The target, lipoprotein LppJ from Mycobacteriaceae (possibly a single domain of it): MTSAPPPPPGWELEPLIPTSQQQAQDTVIGYLTRTVEALPAGTRLDATRYRVGNGNRSCDDLPTGSDKPEMMFTDVRQVLLPEGADAAGVISEVGDIWRSWGWHVFERDDFPRPNQFGYGPDGYRLQIESSTPPGHPPTISGISPCFPGSVASDDVAVPTVIPST

The starting binder, a 121-residue nanobody: EVQLVESGGGVVQPGGSLRLSCAASGFTISNAVMYWYRQAAGIERELIASIGTLGKTRYVDSVKGRFTISRDNSENTMYLQMNSLRAEDTGLYYCAALYFNVGTRTIFEYWGQGTLVTVSS

Backbone model:
């Protein structure tokens, strides 16, 4: 893990804790939608490869005796570029999109592949990296802040493809 | 060091059964979505089954009813039970994981090296 650069001026972490599963999902999907709308026309974020289990994760690595641990919503998708588009620069372009929002964005040295990590002042996170195995489209992810497990649900649908057809 | 190691592949006649295993080390599968993919010669890898952190399973239509994915978090191992095998099931079978590292709140994608399944008479 490299030292993170300082955040941009005016950036302060003030997490907006989701109060429902739907809110966590809508916000993550909203950020992913905003990202893809700034990419070349025809670009799609496709969850088909990851659909089942592309959802909540425990915030507690080793839950002990808790009835309902805190959860975070995650959503992972392939970045499908239109035919003829150059994939080489899309990761850097996505980082620039997130910087334009005033997000804290940087590359992580502990990843062996090209990447960008975006940290929102509201506590939401986005990441993009070149995929493994080599030759697969890049993988983009959105991650909500932790929210109470009592309002988490694993059966609230998300679109398979963003933008929807 | 993270590893996913597939085992249980082999040669089987049509209609036969095999059970594949995917043993994970270097992370706990309890906070990972686990996947089985297969790759026939000259074709891109295709998702065939997945199992979420809470046990929800999904199958592609071509294997539904014949294959069963399962996980044993205490053994850190995922399985694929393959019944009523057909020639078109021949291929290299990979396990994969989407692991969430709680400490860094980062998603990692891990792949195994594959185990070969051949369905022939």
């Amino acid at each position: 893990m490299t030292s993170a650069p300082p955040p941009p001026p005016g950036w302060e972490l003030e997490p907006l804790i989701p109060t429902s599963q739907q809110q966590a999902q809508d916000t993550v999907i909203g950020y992913l939608t905003r990202t893809v709308e700034a990419l070349p026309a025809g670009t799609r974020l496709d969850a088909t490869r990851y659909r089942v289990g592309n959802g909540n994760r425990s915030c507690d690595d080793l839950p002990t005796g808790s009835d309902k641990p805190e959860m975070m919503f995650t959503d992972v998708r392939q970045v499908l570029l239109p035919e003829g588009a150059d994939a080489a620069g899309v990761i850097s372009e996505v980082g620039d999109i997130w910087r334009s929002w005033g997000w804290h964005v940087f590359e992580r040295d502990d990843f062996p592949r090209p990447n960008q990590f975006g940290y929102g002042p509201d506590g939401y996170r986005l990441q993009i990296e070149s995929s493994t195995p080599p030759g697969h489209p890049p993988t983009i992810s959105g991650i909500s802040p932790c929210f109470p497990g009592s309002v988490a649900s694993d059966d609230v649908a998300v679109p398979t493809v963003i933008p929807s057809t | 060091e993270v590893q996913l190691v597939e085992s249980g592949g082999g040669v089987v006649q049509p209609g036969g059964s095999l059970r594949l295993s995917c043993a994970a080390s270097g992370f706990t599968i309890s906070n990972a979505v686990m996947y089985w993919y297969r790759q026939a010669a000259g074709i891109e890898r295709e998702l065939i089954a997945s199992i979420g952190t809470l046990g929800k399973t999904r199958y592609v239509d071509s294997v539904k009813g014949r294959f069963t994915i399962s996980r044993d978090n205490s053994e850190n191992t995922m399985y694929l039970q393959m019944n009523s095998l057909r020639a078109e099931d021949t291929g290299l079978y990979y396990c994969a994981a989407l692991y969430f590292n709680v400490g860094t709140r980062t998603i990692f994608e891990y792949w195994g090296q594959g185990t070969l399944v051949t369905v022939s008479s």

The site on LppJ runs from Arg49, Tyr50, Arg51 and Arg57, across strands bearing Met72, Phe117, Arg125 and Ile143, to loops holding Phe111 and Pro133. The nanobody lays CDR3 over the strands, while CDR1, CDR2 and the framework meet the region around target Tyr50. Numbering is sequential along each chain and follows no antibody scheme. Every structure and outcome here is computed, not measured in an assay.

The first variant, arginine in place of Lys56 in CDR2, is disfavored by the calculation. The lysine only grazes target Val52, Asp154 and Asp155, yet with arginine the binder has no reliable placement. Such light contacts do not explain the cost of a mutation that keeps the charge.

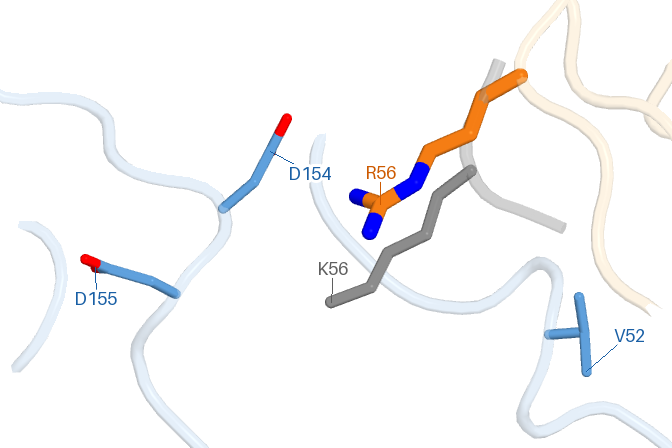
Arginine (orange) in place of binder Lys56 (gray), with target Val52, Asp154 and Asp155 (blue). In every panel, a dashed line is a polar contact in that particular model; the description keeps to bonds found in a majority of the models.

Proline in place of Thr106, in CDR3, is predicted to be severely damaging. The threonine hydrogen-bonds to target Arg108 and rests against Phe111 and Phe117, whereas the variant's binding geometry is uncertain. Proline removes a hydroxyl and restricts the backbone, which the starting interface may be unable to accommodate.

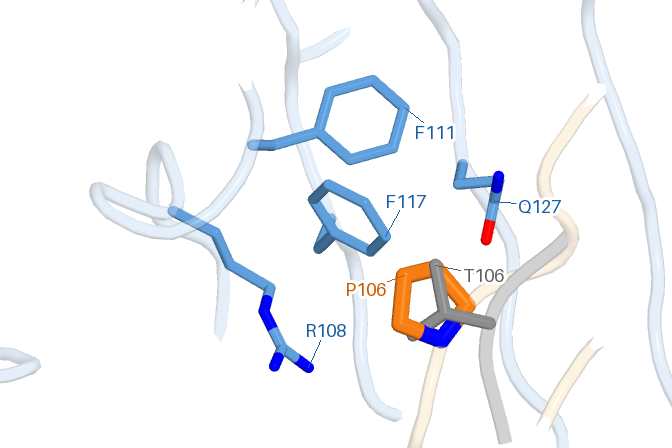
Proline in place of binder Thr106, with target Arg108, Phe111, Phe117 and Gln127.

With histidine in place of Leu54 in CDR2, the outcome is essentially unchanged. Neither side chain keeps a consistent contact with LppJ. Binder Tyr35 loses its hydrogen bond to the backbone of target Tyr50 at no evident cost, and the starting design remains the running best.

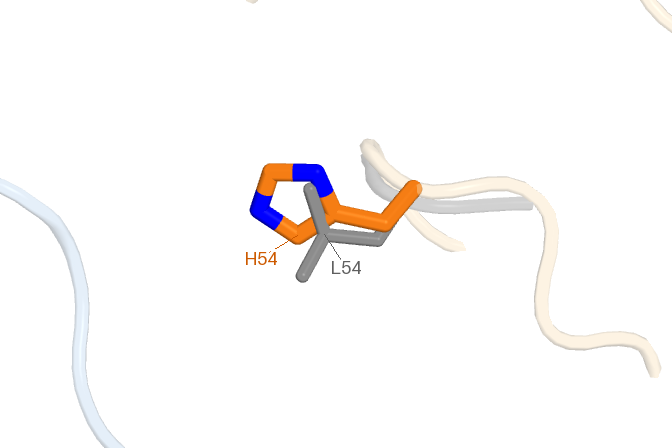
Histidine in place of binder Leu54, with the old binder overlaid on the new pose and no target residue near enough to draw.

Phenylalanine in place of Arg105, in CDR3, is predicted to be tolerated, without gain. The arginine lies against target Arg125, pairing two positive charges. The ring keeps that contact without the repulsion and also reaches target Met72, but this apparent relief brings no net benefit, so Arg105 stays.

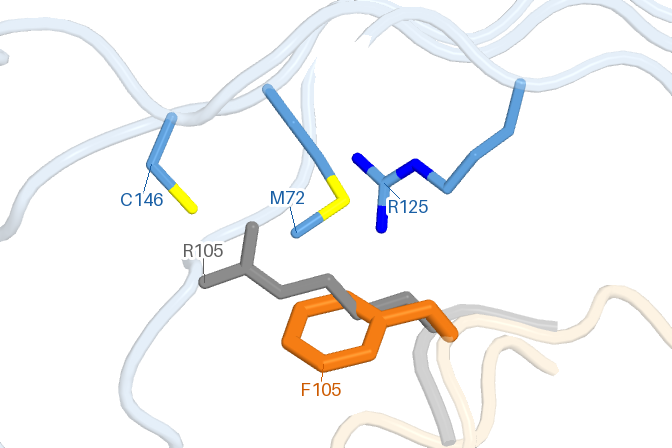
Phenylalanine in place of binder Arg105, with target Met72, Arg125 and Cys146.

Asparagine in place of Ile107, also in CDR3, is strongly disfavored. Isoleucine sits against target Thr74 and Ile143 while making a backbone hydrogen bond with Gln127. With asparagine, no dependable complex emerges. A polar amide is probably a poor substitute for the hydrocarbon that seats the loop on these strands.

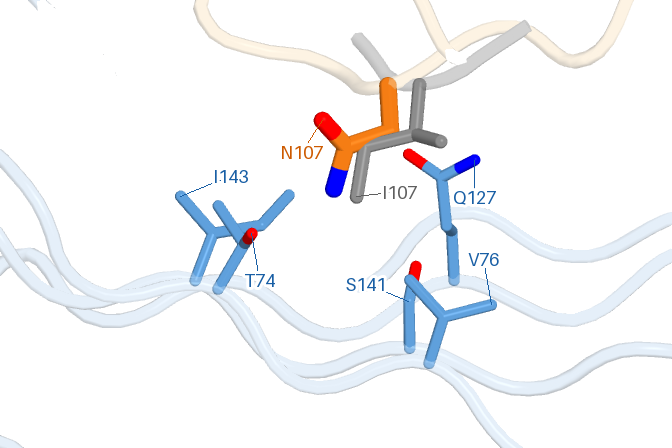
Asparagine in place of binder Ile107, with target Thr74, Val76, Gln127 and Ile143.

Glutamate in place of Arg58, in CDR2, is favored by the calculation and enters the running best. The arginine sits near the like charge of target Arg51. Glutamate forms a salt bridge with it and keeps the contact with target Val52. Turning repulsion into attraction seems to outweigh the losses elsewhere: binder Tyr35 and Tyr37 give up hydrogen bonds to the target backbone, and binder Thr106 leaves target Phe111.

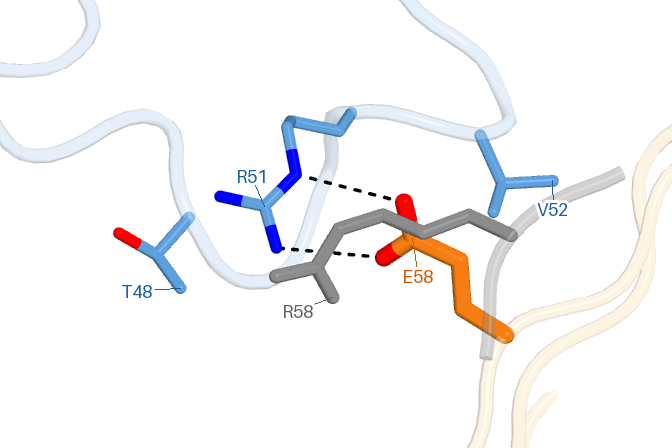
Glutamate in place of binder Arg58, with target Thr48, Arg51 and Val52.

On this background, lysine in place of Val102 in CDR3 comes out neutral and is not retained. Valine's contact with target Cys59 gives way to a salt bridge with Asp61, while binder Phe100 loses touch with target Thr74. The new charge pair may merely offset the lost packing.

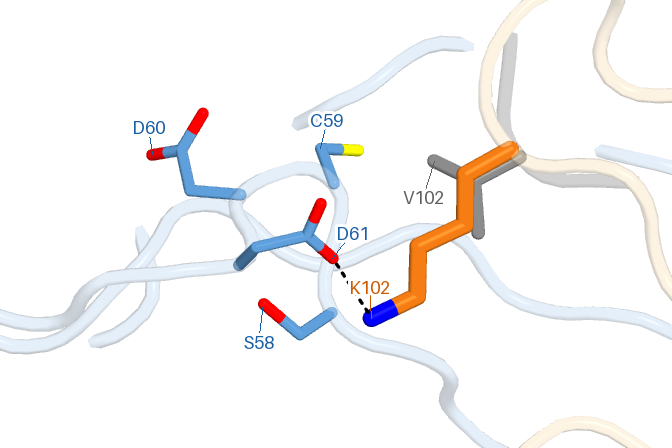
Lysine in place of binder Val102, with target Ser58, Cys59, Asp60 and Asp61.

Proline in place of Thr106, now alongside binder Glu58, is disfavored. Here threonine touches only target Phe117, and proline adds Arg108 and Phe111. However, binder Phe100 and Arg105 both come off target Met72, and binder Val102 comes off target Cys59. The local gain appears to come at the expense of the rest of CDR3.

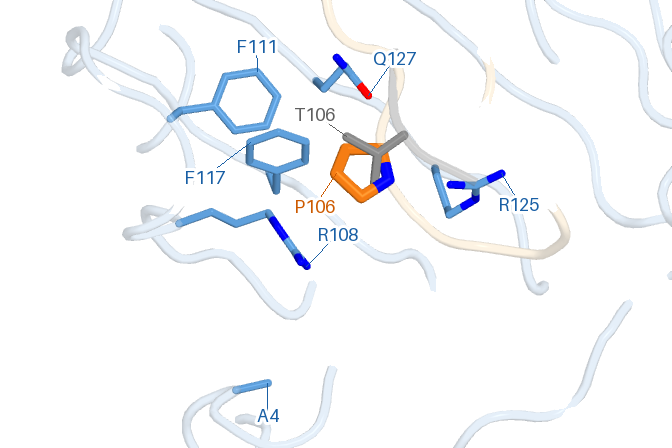
Proline in place of binder Thr106, with target Arg108, Phe111, Phe117 and Arg125.

Glutamate in place of Thr53, in CDR2, is predicted to be advantageous. Threonine hardly reaches target Arg57, whereas the longer, negatively charged side chain forms a salt bridge with it. No other contact changes, so this pairing is the likely cause. Glu53 joins Glu58 in the running best.

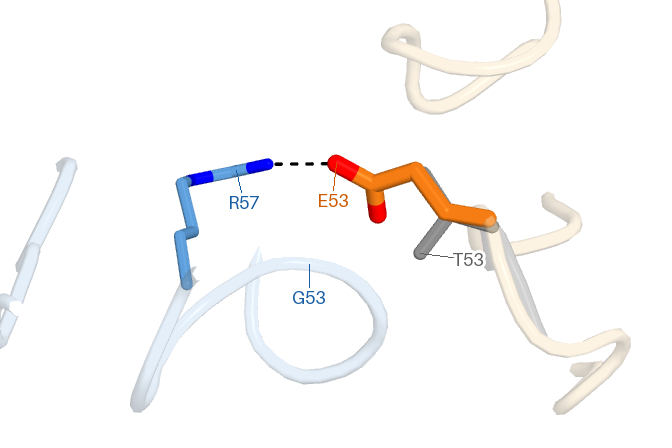
Glutamate in place of binder Thr53, with target Gly53 and Arg57.

Serine in place of Thr106 makes little difference to the calculation, and threonine stays. Without the methyl group, firm contact with target Phe117 fades to a light brush against Phe117, Gln127 and Ile143, while binder Ser50 gains contact with target Val52. Close packing at position 106 seems dispensable in this background.

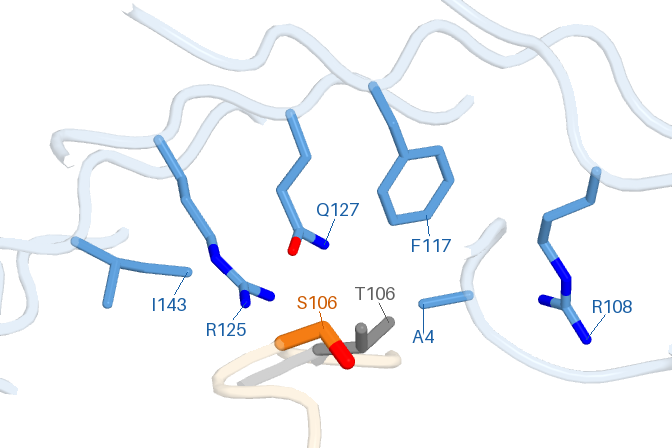
Serine in place of binder Thr106, with target Arg108, Phe117, Gln127 and Ile143.

Tryptophan in place of Val102 is predicted to be damaging. Valine touches only target Cys59, while the indole spreads over Ser58, Cys59, Asp61 and Met72, and binder Glu109 gains a hydrogen bond to target Thr139. These added contacts do not explain the decline, though a bulky ring may be ill suited to this partly polar patch.

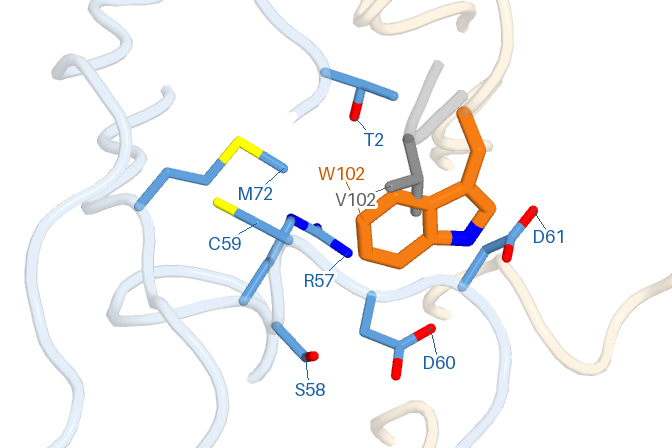
Tryptophan in place of binder Val102, with target Ser58, Cys59, Asp61 and Met72.

For tryptophan in place of Thr104, in CDR3, the prediction is about level with the running best, which stands. The backbone hydrogen bond to target Arg125 survives, and the ring reaches Ala4, Pro5 and Pro6 near the target's N terminus. Gains elsewhere, including a backbone hydrogen bond from binder Arg105 to target Arg125, bring no advantage either. Position 104 may contribute mainly through its backbone.

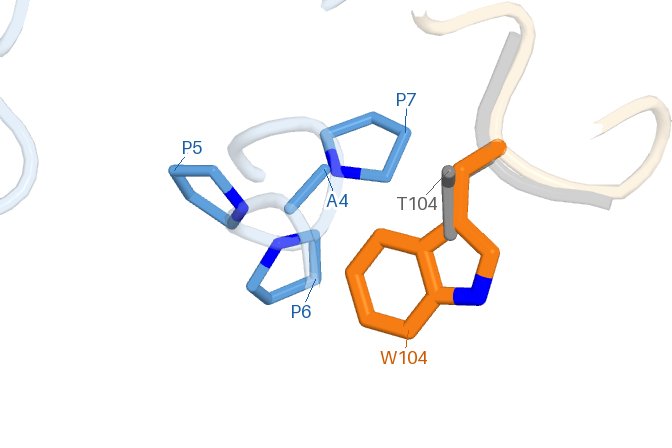
Tryptophan in place of binder Thr104, with target Ala4, Pro5, Pro6 and Pro7.

Lysine in place of Val102, this time with both CDR2 glutamates present, is favored and carried forward. The lysine now keeps the contact with target Cys59 and hydrogen-bonds to target Ser58, rather than pairing with Asp61. Binder Ser50 settles against target Val52, and binder Glu109 loses a hydrogen bond to target Ser131. Only Glu53 distinguishes this from the earlier lysine variant, suggesting that it influences how the lysine sits.

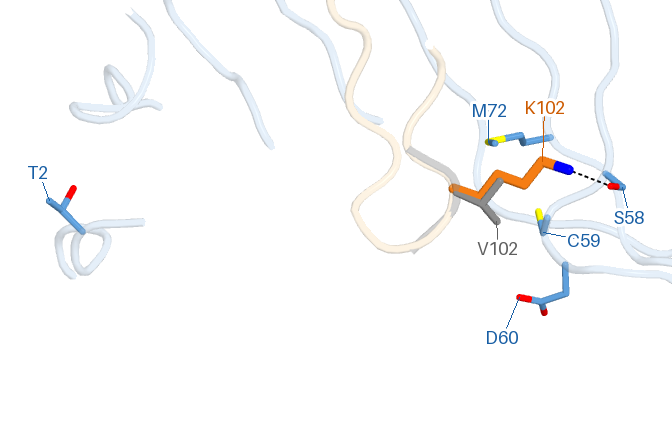
Lysine in place of binder Val102, with target Ser58, Cys59, Asp60 and Met72.

Arginine in place of Tyr35, in CDR1, is disfavored by the calculation. By now the tyrosine only skims target Arg49 and Tyr50. Arginine lies against that Tyr50 and hydrogen-bonds to the target backbone at Arg49 and Val52, but binder Val33 loses contact with target Gly53. That loss, or the added positive charge in an arginine-rich region, may outweigh the new bonds.

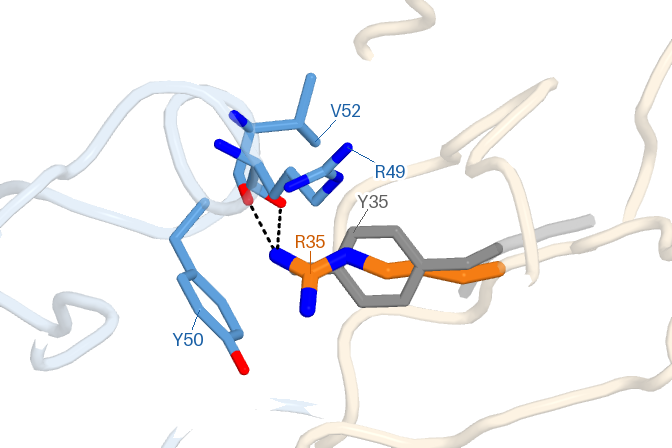
Arginine in place of binder Tyr35, with target Arg49, Tyr50 and Val52.

Proline in place of Thr106, in the binder carrying Glu53, Glu58 and Lys102, is predicted to be tolerated but no better, and is not kept. Threonine here again hydrogen-bonds to target Arg108 and touches Phe111 and Phe117; proline contacts all three without the bond. Binder Gly103 and Thr104 gain contacts with target Arg125, while binder Leu98, Phe100 and Arg105 lose or exchange partners. The improved interface may absorb a backbone restriction that earlier designs could not.

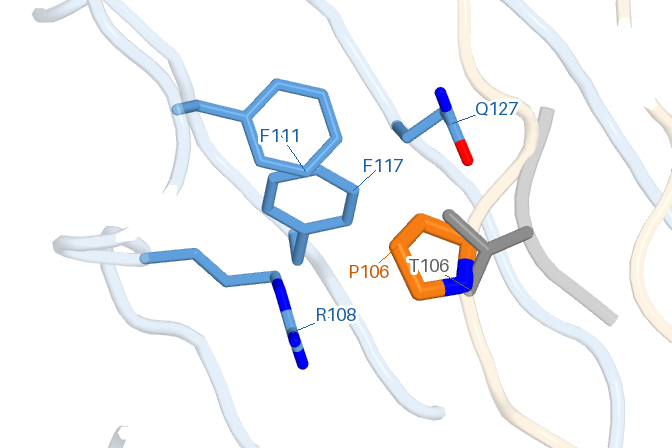
Proline in place of binder Thr106, with target Arg108, Phe111, Phe117 and Gln127.

The best design overall has glutamate in place of Thr53, glutamate in place of Arg58 and lysine in place of Val102. It is strongly favored over the start, and its interface is predicted with confidence.

Its sequence: EVQLVESGGGVVQPGGSLRLSCAASGFTISNAVMYWYRQAAGIERELIASIGELGKTEYVDSVKGRFTISRDNSENTMYLQMNSLRAEDTGLYYCAALYFNKGTRTIFEYWGQGTLVTVSS

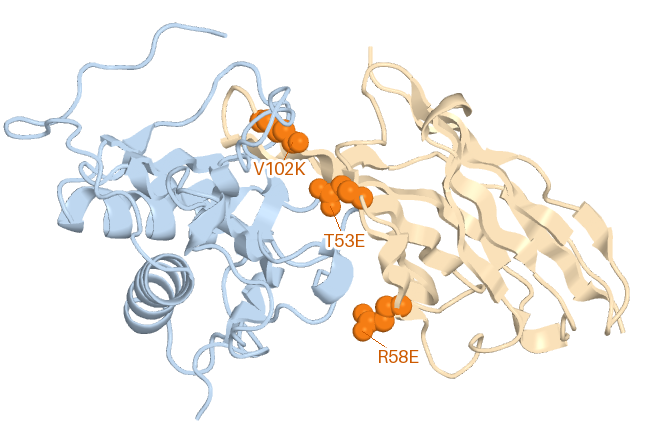
The final complex, with LppJ in pale blue, the nanobody in pale orange and the side chains that differ from the start as orange spheres.

Against LppJ, the predictions favor acidic side chains at binder positions 53 and 58, paired with target Arg57 and Arg51 respectively. With both present, they favor lysine at 102, which adds a hydrogen bond while staying against target Cys59. Charge matching is local, since removing the positive charge beside target Arg125 brings no gain.

The rest of the modelled interface relies on nonpolar CDR3 side chains at Leu98, Phe100, Ile107 and Phe108, with backbone hydrogen bonds at positions 104 and 107. The framework's Tyr37, Arg45, Leu47 and Trp111 cover target Arg49 and the Pro133 loop. At binder position 106, nothing tried improves on threonine.

The predictions argue against asparagine at 107, tryptophan at 102 and arginine at 35 or 56, and against proline at 106 except in the best background, where it is merely neutral. Extra contact from bulky rings earns nothing here. What they favor is a binder that keeps its nonpolar CDR3 contacts and meets target Arg51 and Arg57 with negative charge.